The target is an antibiotic biosynthesis monooxygenase from Bacteroidota. The site is a helical surface where lysines, asparagines and acidic residues surround a small nonpolar patch, and the binder is an antibody Fv.

Target sequence: MIVRLVKLRFRESEIPSFLNNFEKVKSDIRAFKGCLYLELLKDAEDPSIFFTHSHWESDEALQGYRNSDLFKGIWANTKPKFSGKPEAWSTNSLDKQV

Starting Fv: VH: QVQLQESGPGLVKPSETLSLTCTVSGFSLTDYGLHWVRQAPGKGLEWLGVIEDDGDIYYNTPFTSRLTISVDTSKNQFSLKLSSVTAADTAVYYCARSEGLGLDHWGQGTLVTVSS VL: EIVLTQSPDFQSVTPKEKVTITCRASQSVYYFLHWYQQKPDQSPKLLIKHVDDLESGIPSRFSGSGSGTDFTLTINSLEAEDAATYYCQQATIDSSTFGQGTKLEIK

The two are predicted to dock like this:
Amino acid sequence: MIVRLVKLRFRESEIPSFLNNFEKVKSDIRAFKGCLYLELLKDAEDPSIFFTHSHWESDEALQGYRNSDLFKGIWANTKPKFSGKPEAWSTNSLDKQV
Amino acid sequence: QVQLQESGPGLVKPSETLSLTCTVSGFSLTDYGLHWVRQAPGKGLEWLGVIEDDGDIYYNTPFTSRLTISVDTSKNQFSLKLSSVTAADTAVYYCARSEGLGLDHWGQGTLVTVSS
Amino acid sequence: EIVLTQSPDFQSVTPKEKVTITCRASQSVYYFLHWYQQKPDQSPKLLIKHVDDLESGIPSRFSGSGSGTDFTLTINSLEAEDAATYYCQQATIDSSTFGQGTKLEIK
């Protein structure tokens, strides 16, 4: 299982548009083959910073999504709204306390 | 004040290369997708290809062997070359930009006629 | 290749009427569907992006709806200036297709 974190920084004027687009597509992402979890996070202090937090069955499943028409369309519509370069991490859960 | 303007010869002979330039103003080429679209007389719109803001280039499948799109950021220009033209390539050629995937600004279009 | 089929190809319409134009995709295009208006001898103009987001300066009588494979452009009270050809477009980062167009004329 891959825990994927993507940090996004937006121009402030583009935030409502980004949120509206996410509403249109979040169910398609969550239903994508191998997607186990999806959450959109907002930074508690900087209103321009957002994170997507997702879980994937494997790196193969994540790459299948990232190479899909779904992702390509999402990224094309989201990328122009950035005020800074996106950052991403693919991690493995090492220690989880419940 | 976003503007796109096509330029190039209006007449091209069969088998030659059609060459067009789009000059832009009011925005940075590196922030947008830059597209070529054509429309044959009395026909619909046909997407030809794009150069994206990261420099990646994609062509519509029928054109992959004949079409070249390039950008010159120092001149605020991007260009189209279409090789081995026939009468079927007679069209109005538009340049356009996208933010996201919609083409929000278009040039005026330039008619290119392929004829002997 | 994704094919977009518009309906109707042509419609003669009366001012003040509600007009609907449909666009059907051969496979899901999610919400990556846009609408354009083109008047004779003019460049296309983006009306609606992402199914239902009106572009700045576009009259509120225009609206869009749909998802997946089936999309509709609606003009709620047609005006004479709306006589034009309308195109739907699907796009991803690496490909794009236009519908064949729908021509509206005033009766």

Numbering runs sequentially along each chain; binder residues are marked VH or VL, and unmarked residues are the target's. All structures and binding effects here are computed, not measured.

In the starting model, our first incumbent, VL Tyr30, VL Tyr31 and VL Phe32 of CDR-L1 lie against the helices, with VH Leu101 alongside. VH Asp53 and VH Asp54 pair with Lys79, while VL Asp52 and VL Asp53 pair with Lys24.

With VH p.Gly100Trp/VL p.Tyr30Leu/VL p.Tyr31Glu in place, the Fv is predicted to bind far worse than the incumbent. VH Gly100 only grazes Ala76, Asn77 and Pro80, whereas VL Tyr30 rests on Asp28 and Leu70, and VL Tyr31 on Asn21, Lys24 and Val25. The mutant cannot be placed reliably. Crowding by tryptophan and loss of the tyrosine rings are both plausible causes, but we cannot separate them.

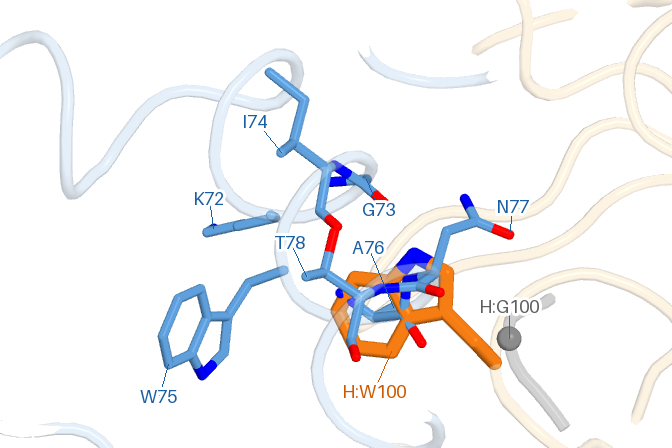
VH p.Gly100Trp laid onto the earlier pose, with the old residue gray, the new one orange and target residues Lys72 to Thr78 blue. Here and below, any dashes link polar atoms that lie close in one sampled model; the text follows the consensus of the predictions, so the two can differ.

What VH p.Leu101Tyr/VL p.Tyr30Lys/VL p.Tyr31Asn produces is much weaker predicted binding. VH Leu101, which sits on Gly73, Ala76 and Asn77, gives way to a larger residue while both VL tyrosines become polar, nonaromatic side chains. No dependable pose emerges, and no single mutation can take the blame.

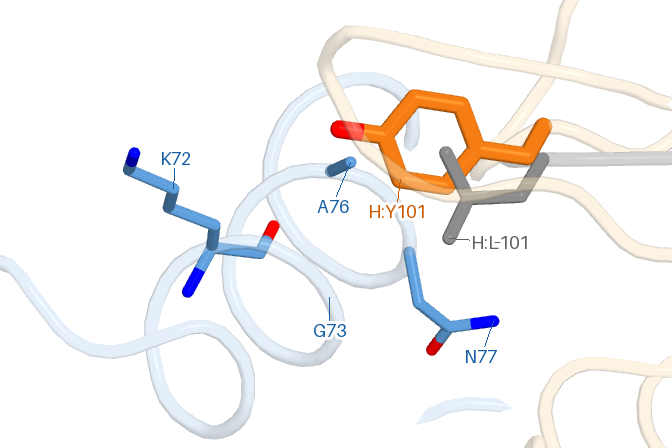
VH p.Leu101Tyr beside Lys72, Gly73, Ala76 and Asn77.

Should the Fv carry VL p.Phe32Tyr, its affinity is expected to fall sharply. Either ring covers Gly73 and Ile74, and the tyrosine even hydrogen-bonds to the Ile74 backbone. However, VH Leu101 comes off Asn77 and VL Tyr31 off Asn21, which suggests that accommodating the hydroxyl disturbs the neighbours.

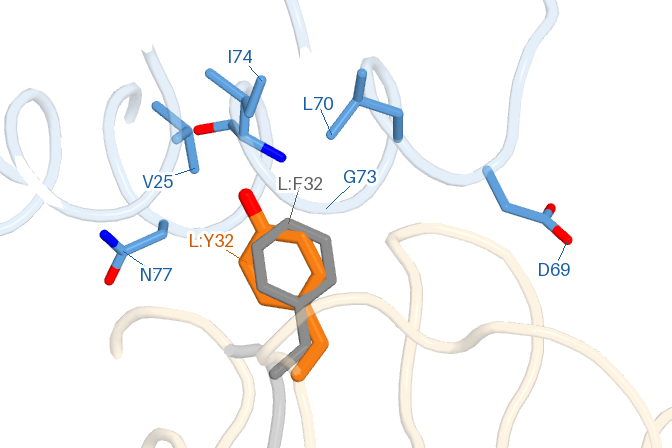
VL p.Phe32Tyr with Gly73, Ile74 and Asn77.

VL p.Ile93Val registers as affinity-enhancing in the prediction and becomes the incumbent. Isoleucine touches Lys72 and Ala76; valine keeps only Lys72, and VH Leu101 loses its packing on Asn77. The smaller side chain may let CDR-L3 settle more comfortably, but the contacts do not explain the gain.

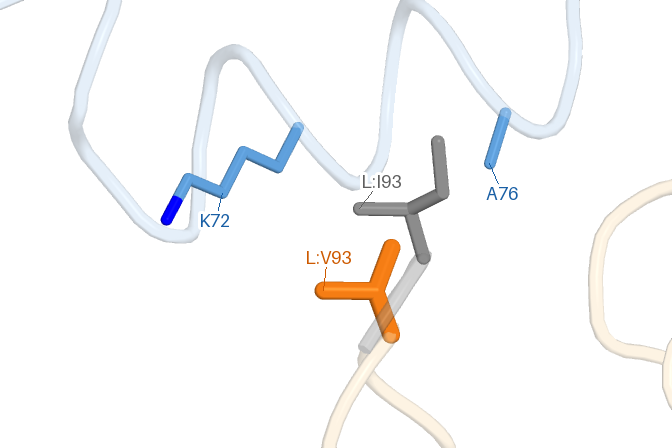
VL p.Ile93Val next to Lys72 and Ala76.

The next change is VL p.Tyr31Leu, and the modelled hold on the target is looser. Leucine still reaches Lys24 and Val25 but lets go of Asn21. A branched aliphatic group seems to replace only part of the ring's surface, and the tyrosine stays.

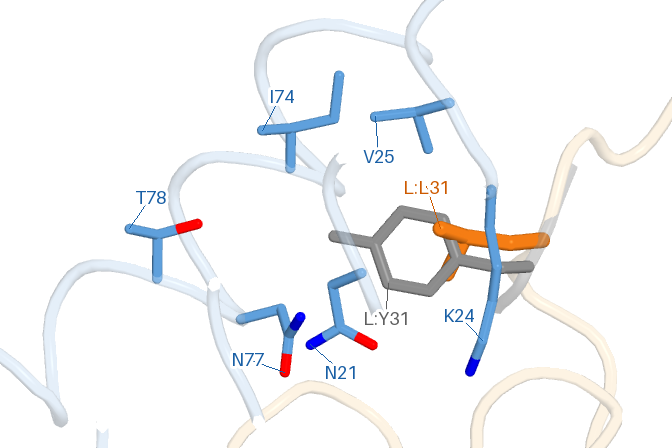
VL p.Tyr31Leu facing Asn21, Lys24 and Val25.

With VL p.Phe32Gln, the Fv is predicted to fall far short of the incumbent. The phenyl ring over Gly73 and Ile74 is replaced by a flexible amide, and the model finds no convincing placement. Glycine leaves a flat stretch of helix exposed, which probably suits a ring much better.

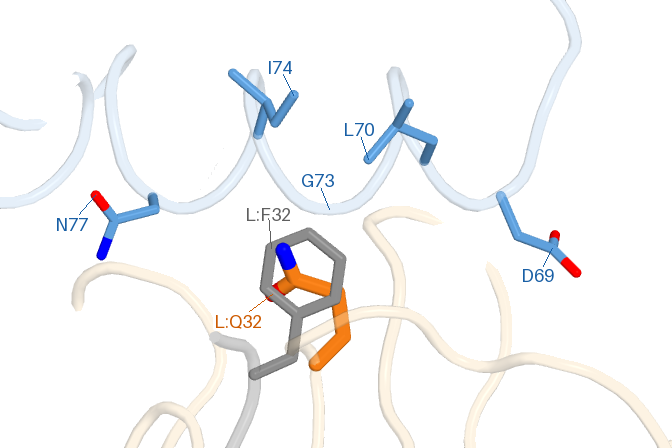
VL p.Phe32Gln near Leu70, Gly73 and Ile74.

VH p.Glu99Arg/VL p.Tyr30Leu/VL p.Tyr31Asn yields much weaker computed binding. It reverses the charge of VH Glu99, which leans on Pro80, and again removes the tyrosines that cover Asp28, Leu70, Asn21, Lys24 and Val25. The pose is too uncertain to read, and the arginine's own effect remains unknown.

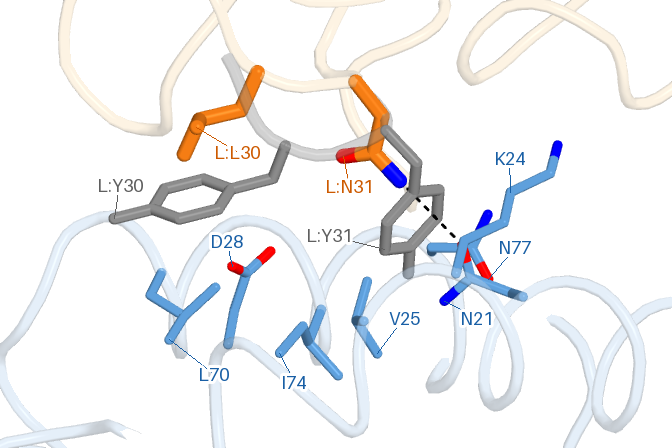
VL p.Tyr30Leu/VL p.Tyr31Asn with Asn21, Lys24, Val25, Asp28 and Leu70.

If the Fv carries VL p.Thr92Gln, its predicted affinity rises. The threonine, against Asp69 at the start, has no persistent contact in the incumbent, whereas glutamine just brushes that aspartate. Its longer reach may help, though so light a contact is thin evidence. This mutant becomes the incumbent, retaining VL Val93.

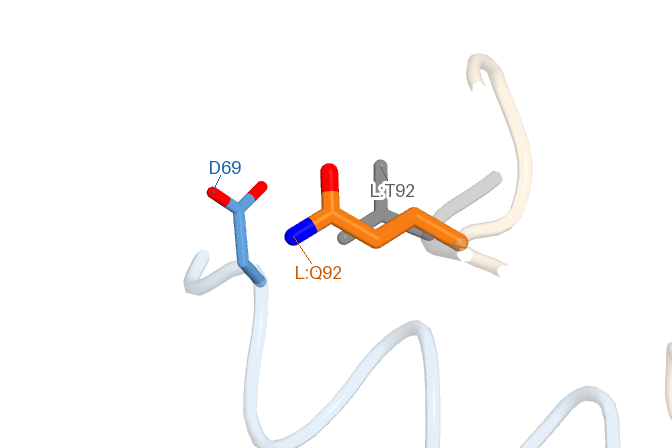
VL p.Thr92Gln beside Asp69.

VH p.Thr30Ser comes out as affinity-neutral in the calculation. Neither side chain engages the target consistently from this CDR-H1 position, so the missing methyl group presumably matters little. The incumbent stands.

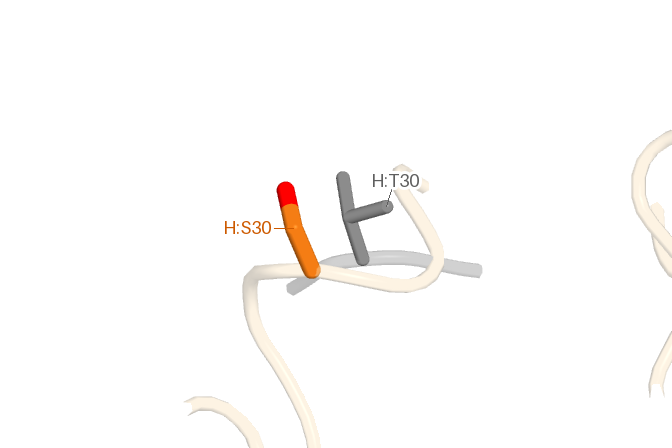
VH p.Thr30Ser, with no target residue close enough to draw.

Make the change VL p.Asp53His, and the predicted grip is about the same. In this incumbent the aspartate has no stable partner, despite its initial pairing with Lys24, and histidine merely skims Ser17. VL His50 gains a hydrogen bond to Asn21 while VL Asp52 loses packing on Lys24, perhaps an even trade. The mutation is not kept.

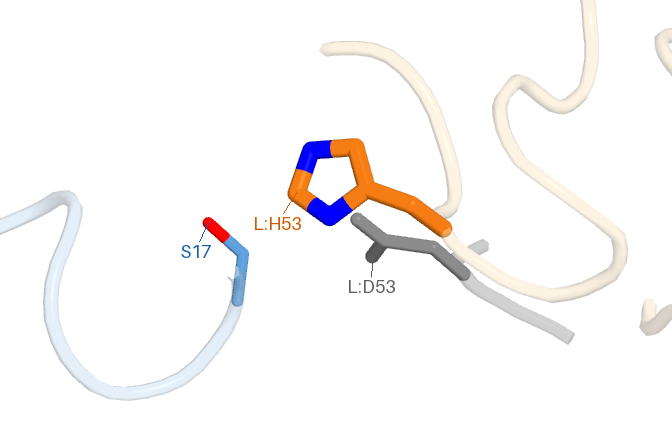
VL p.Asp53His near Ser17.

With VL p.Tyr31His in place, the modelled Fv underperforms the incumbent by a wide margin. Tyrosine here spans Asn21, Lys24, Val25 and Asn77; histidine retains only Lys24. VL His50 also loses its hydrogen bond to Asn77, and VL Asp52 both its bond to Asn20 and its packing on Lys24. A smaller, more polar ring apparently cannot bridge the helices.

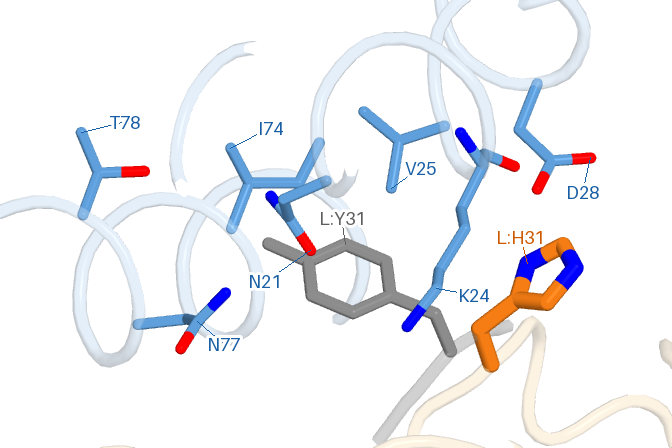
VL p.Tyr31His among Asn21, Lys24, Val25 and Asn77.

What VL p.Asp53Asn gives is essentially unaltered predicted binding. Unlike the unengaged aspartate, asparagine hydrogen-bonds to Asn20 and Asn21, and VL His50 now both bonds to and rests against Asn21. Such polar contacts may only repay the cost of displacing water. The incumbent is unchanged.

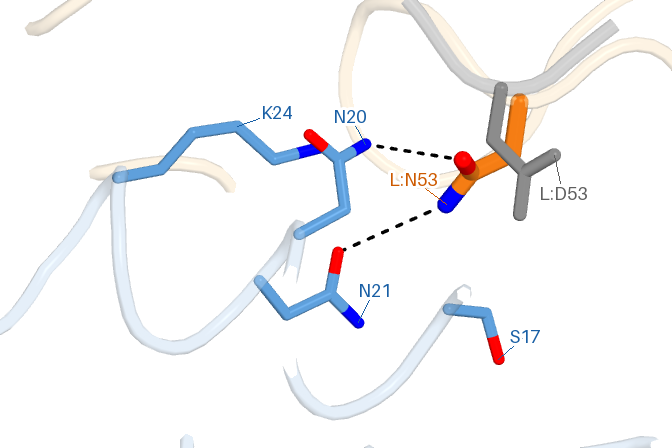
VL p.Asp53Asn with Ser17, Asn20, Asn21 and Lys24.

Should the Fv take VL p.Phe32Trp, its affinity is predicted to drop steeply. The indole still covers Gly73 and Ile74, and VH Leu101 picks up Gly73. But VL Tyr31 leaves Asn21 and Val25, and VL Asp52 loses its bond to Asn20. As with tyrosine here, extra bulk seems to unseat the adjacent ring.

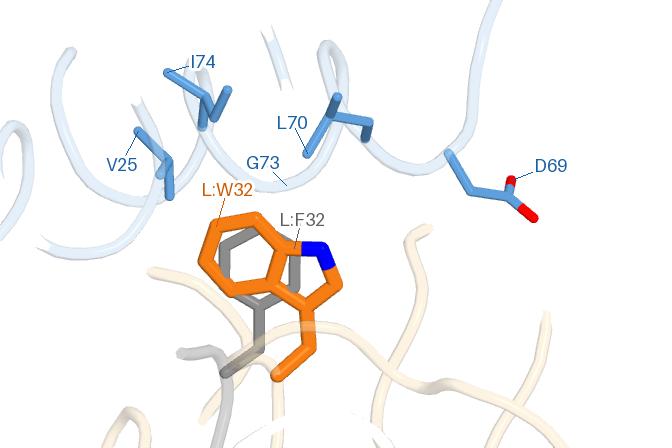
VL p.Phe32Trp beside Val25, Gly73 and Ile74.

VL p.Tyr31Asn on its own is computed to be strongly affinity-reducing. A hydrogen bond to Asn21 replaces all the tyrosine's packing. VL Phe32 gains Leu70, but VL His50 loses its bond to Asn77 and VL Asp52 its packing on Lys24. Leucine's milder penalty at this position suggests that nonpolar coverage, perhaps of Val25 especially, is what counts.

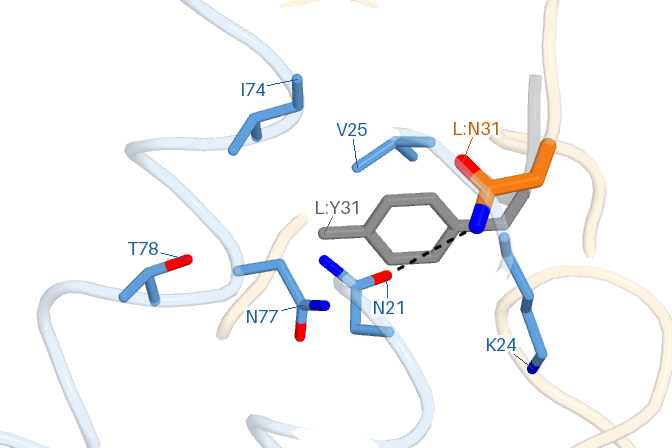
VL p.Tyr31Asn facing Asn21, Lys24, Val25 and Asn77.

Introduce VH p.Glu52Asp/VH p.Gly102Asp/VL p.Ala91Ser, and the predicted hold is tighter, making this the incumbent. None of these positions keeps contact with the target before or after. Elsewhere, VH Asp54 regains its salt bridge to Lys79, VH Leu101 settles on Gly73 and VL Gln92 hydrogen-bonds to Asp69, while VL Asp52 gives up its Asn20 bond and Lys24 packing. The effect looks indirect, possibly through loop shape, and belongs to the set as a whole.

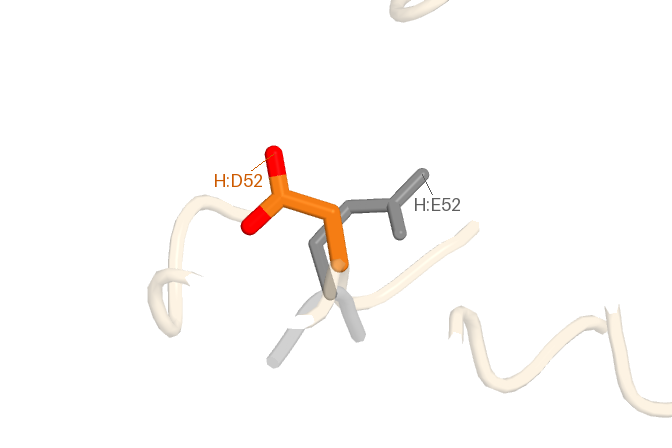
VH p.Glu52Asp, with no target residue near enough to show.

With VL p.Tyr30Gly, the Fv is expected to bind far less well than the incumbent. Glycine has no side chain to lay over Asp28 and Leu70, and no trustworthy pose remains. Lost packing and a floppier CDR-L1 could both contribute.

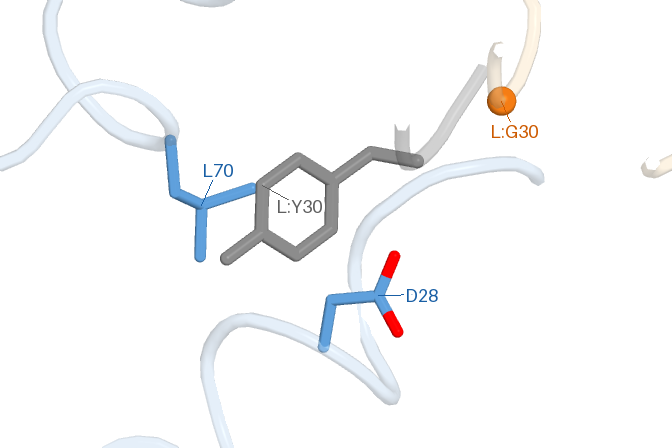
VL p.Tyr30Gly next to Asp28 and Leu70.

The best of the series is therefore VH p.Glu52Asp/VH p.Gly102Asp/VL p.Ala91Ser/VL p.Thr92Gln/VL p.Ile93Val. Its interface is modelled with confidence, and its predicted binding is far better than that of the starting Fv.

Final Fv: VH: QVQLQESGPGLVKPSETLSLTCTVSGFSLTDYGLHWVRQAPGKGLEWLGVIDDDGDIYYNTPFTSRLTISVDTSKNQFSLKLSSVTAADTAVYYCARSEGLDLDHWGQGTLVTVSS VL: EIVLTQSPDFQSVTPKEKVTITCRASQSVYYFLHWYQQKPDQSPKLLIKHVDDLESGIPSRFSGSGSGTDFTLTINSLEAEDAATYYCQQSQVDSSTFGQGTKLEIK

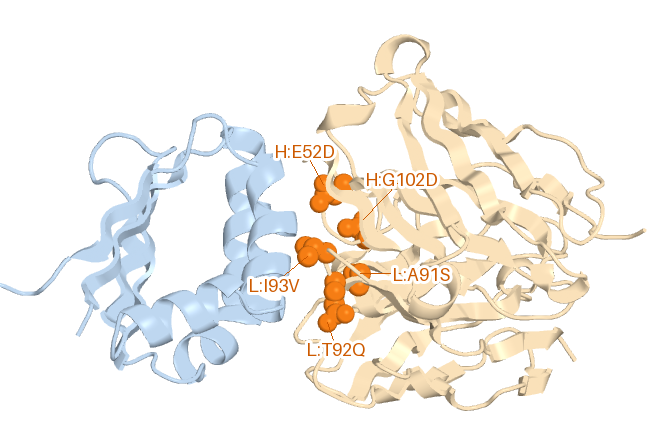
The final complex, with the target pale blue, the Fv pale orange and side chains that differ from the start as orange spheres.

Against this target, the predictions favor an aromatic CDR-L1 above all: VL Tyr30 over Asp28 and Leu70, VL Tyr31 reaching across Asn21, Lys24 and Val25 to Asn77, and VL Phe32 on Gly73 and Ile74. In CDR-L3 they prefer the long polar VL Gln92 toward Asp69 and the compact VL Val93 against Lys72. Away from direct contact, they favor VH Asp52, VH Asp102 and VL Ser91 as a group.

The best model also keeps VH Leu101 on Gly73, Ala76 and Asn77, VL His50 bonded to Asn77, and aspartates facing Lys79 and Lys24. Of these, only VL Asp53 is varied alone, and it tolerates histidine or asparagine. The predictions argue against smaller side chains at VL Tyr31, stripping VL Tyr30 to glycine, and making VL Phe32 bulkier or more polar, even when the substitution offers a new hydrogen bond.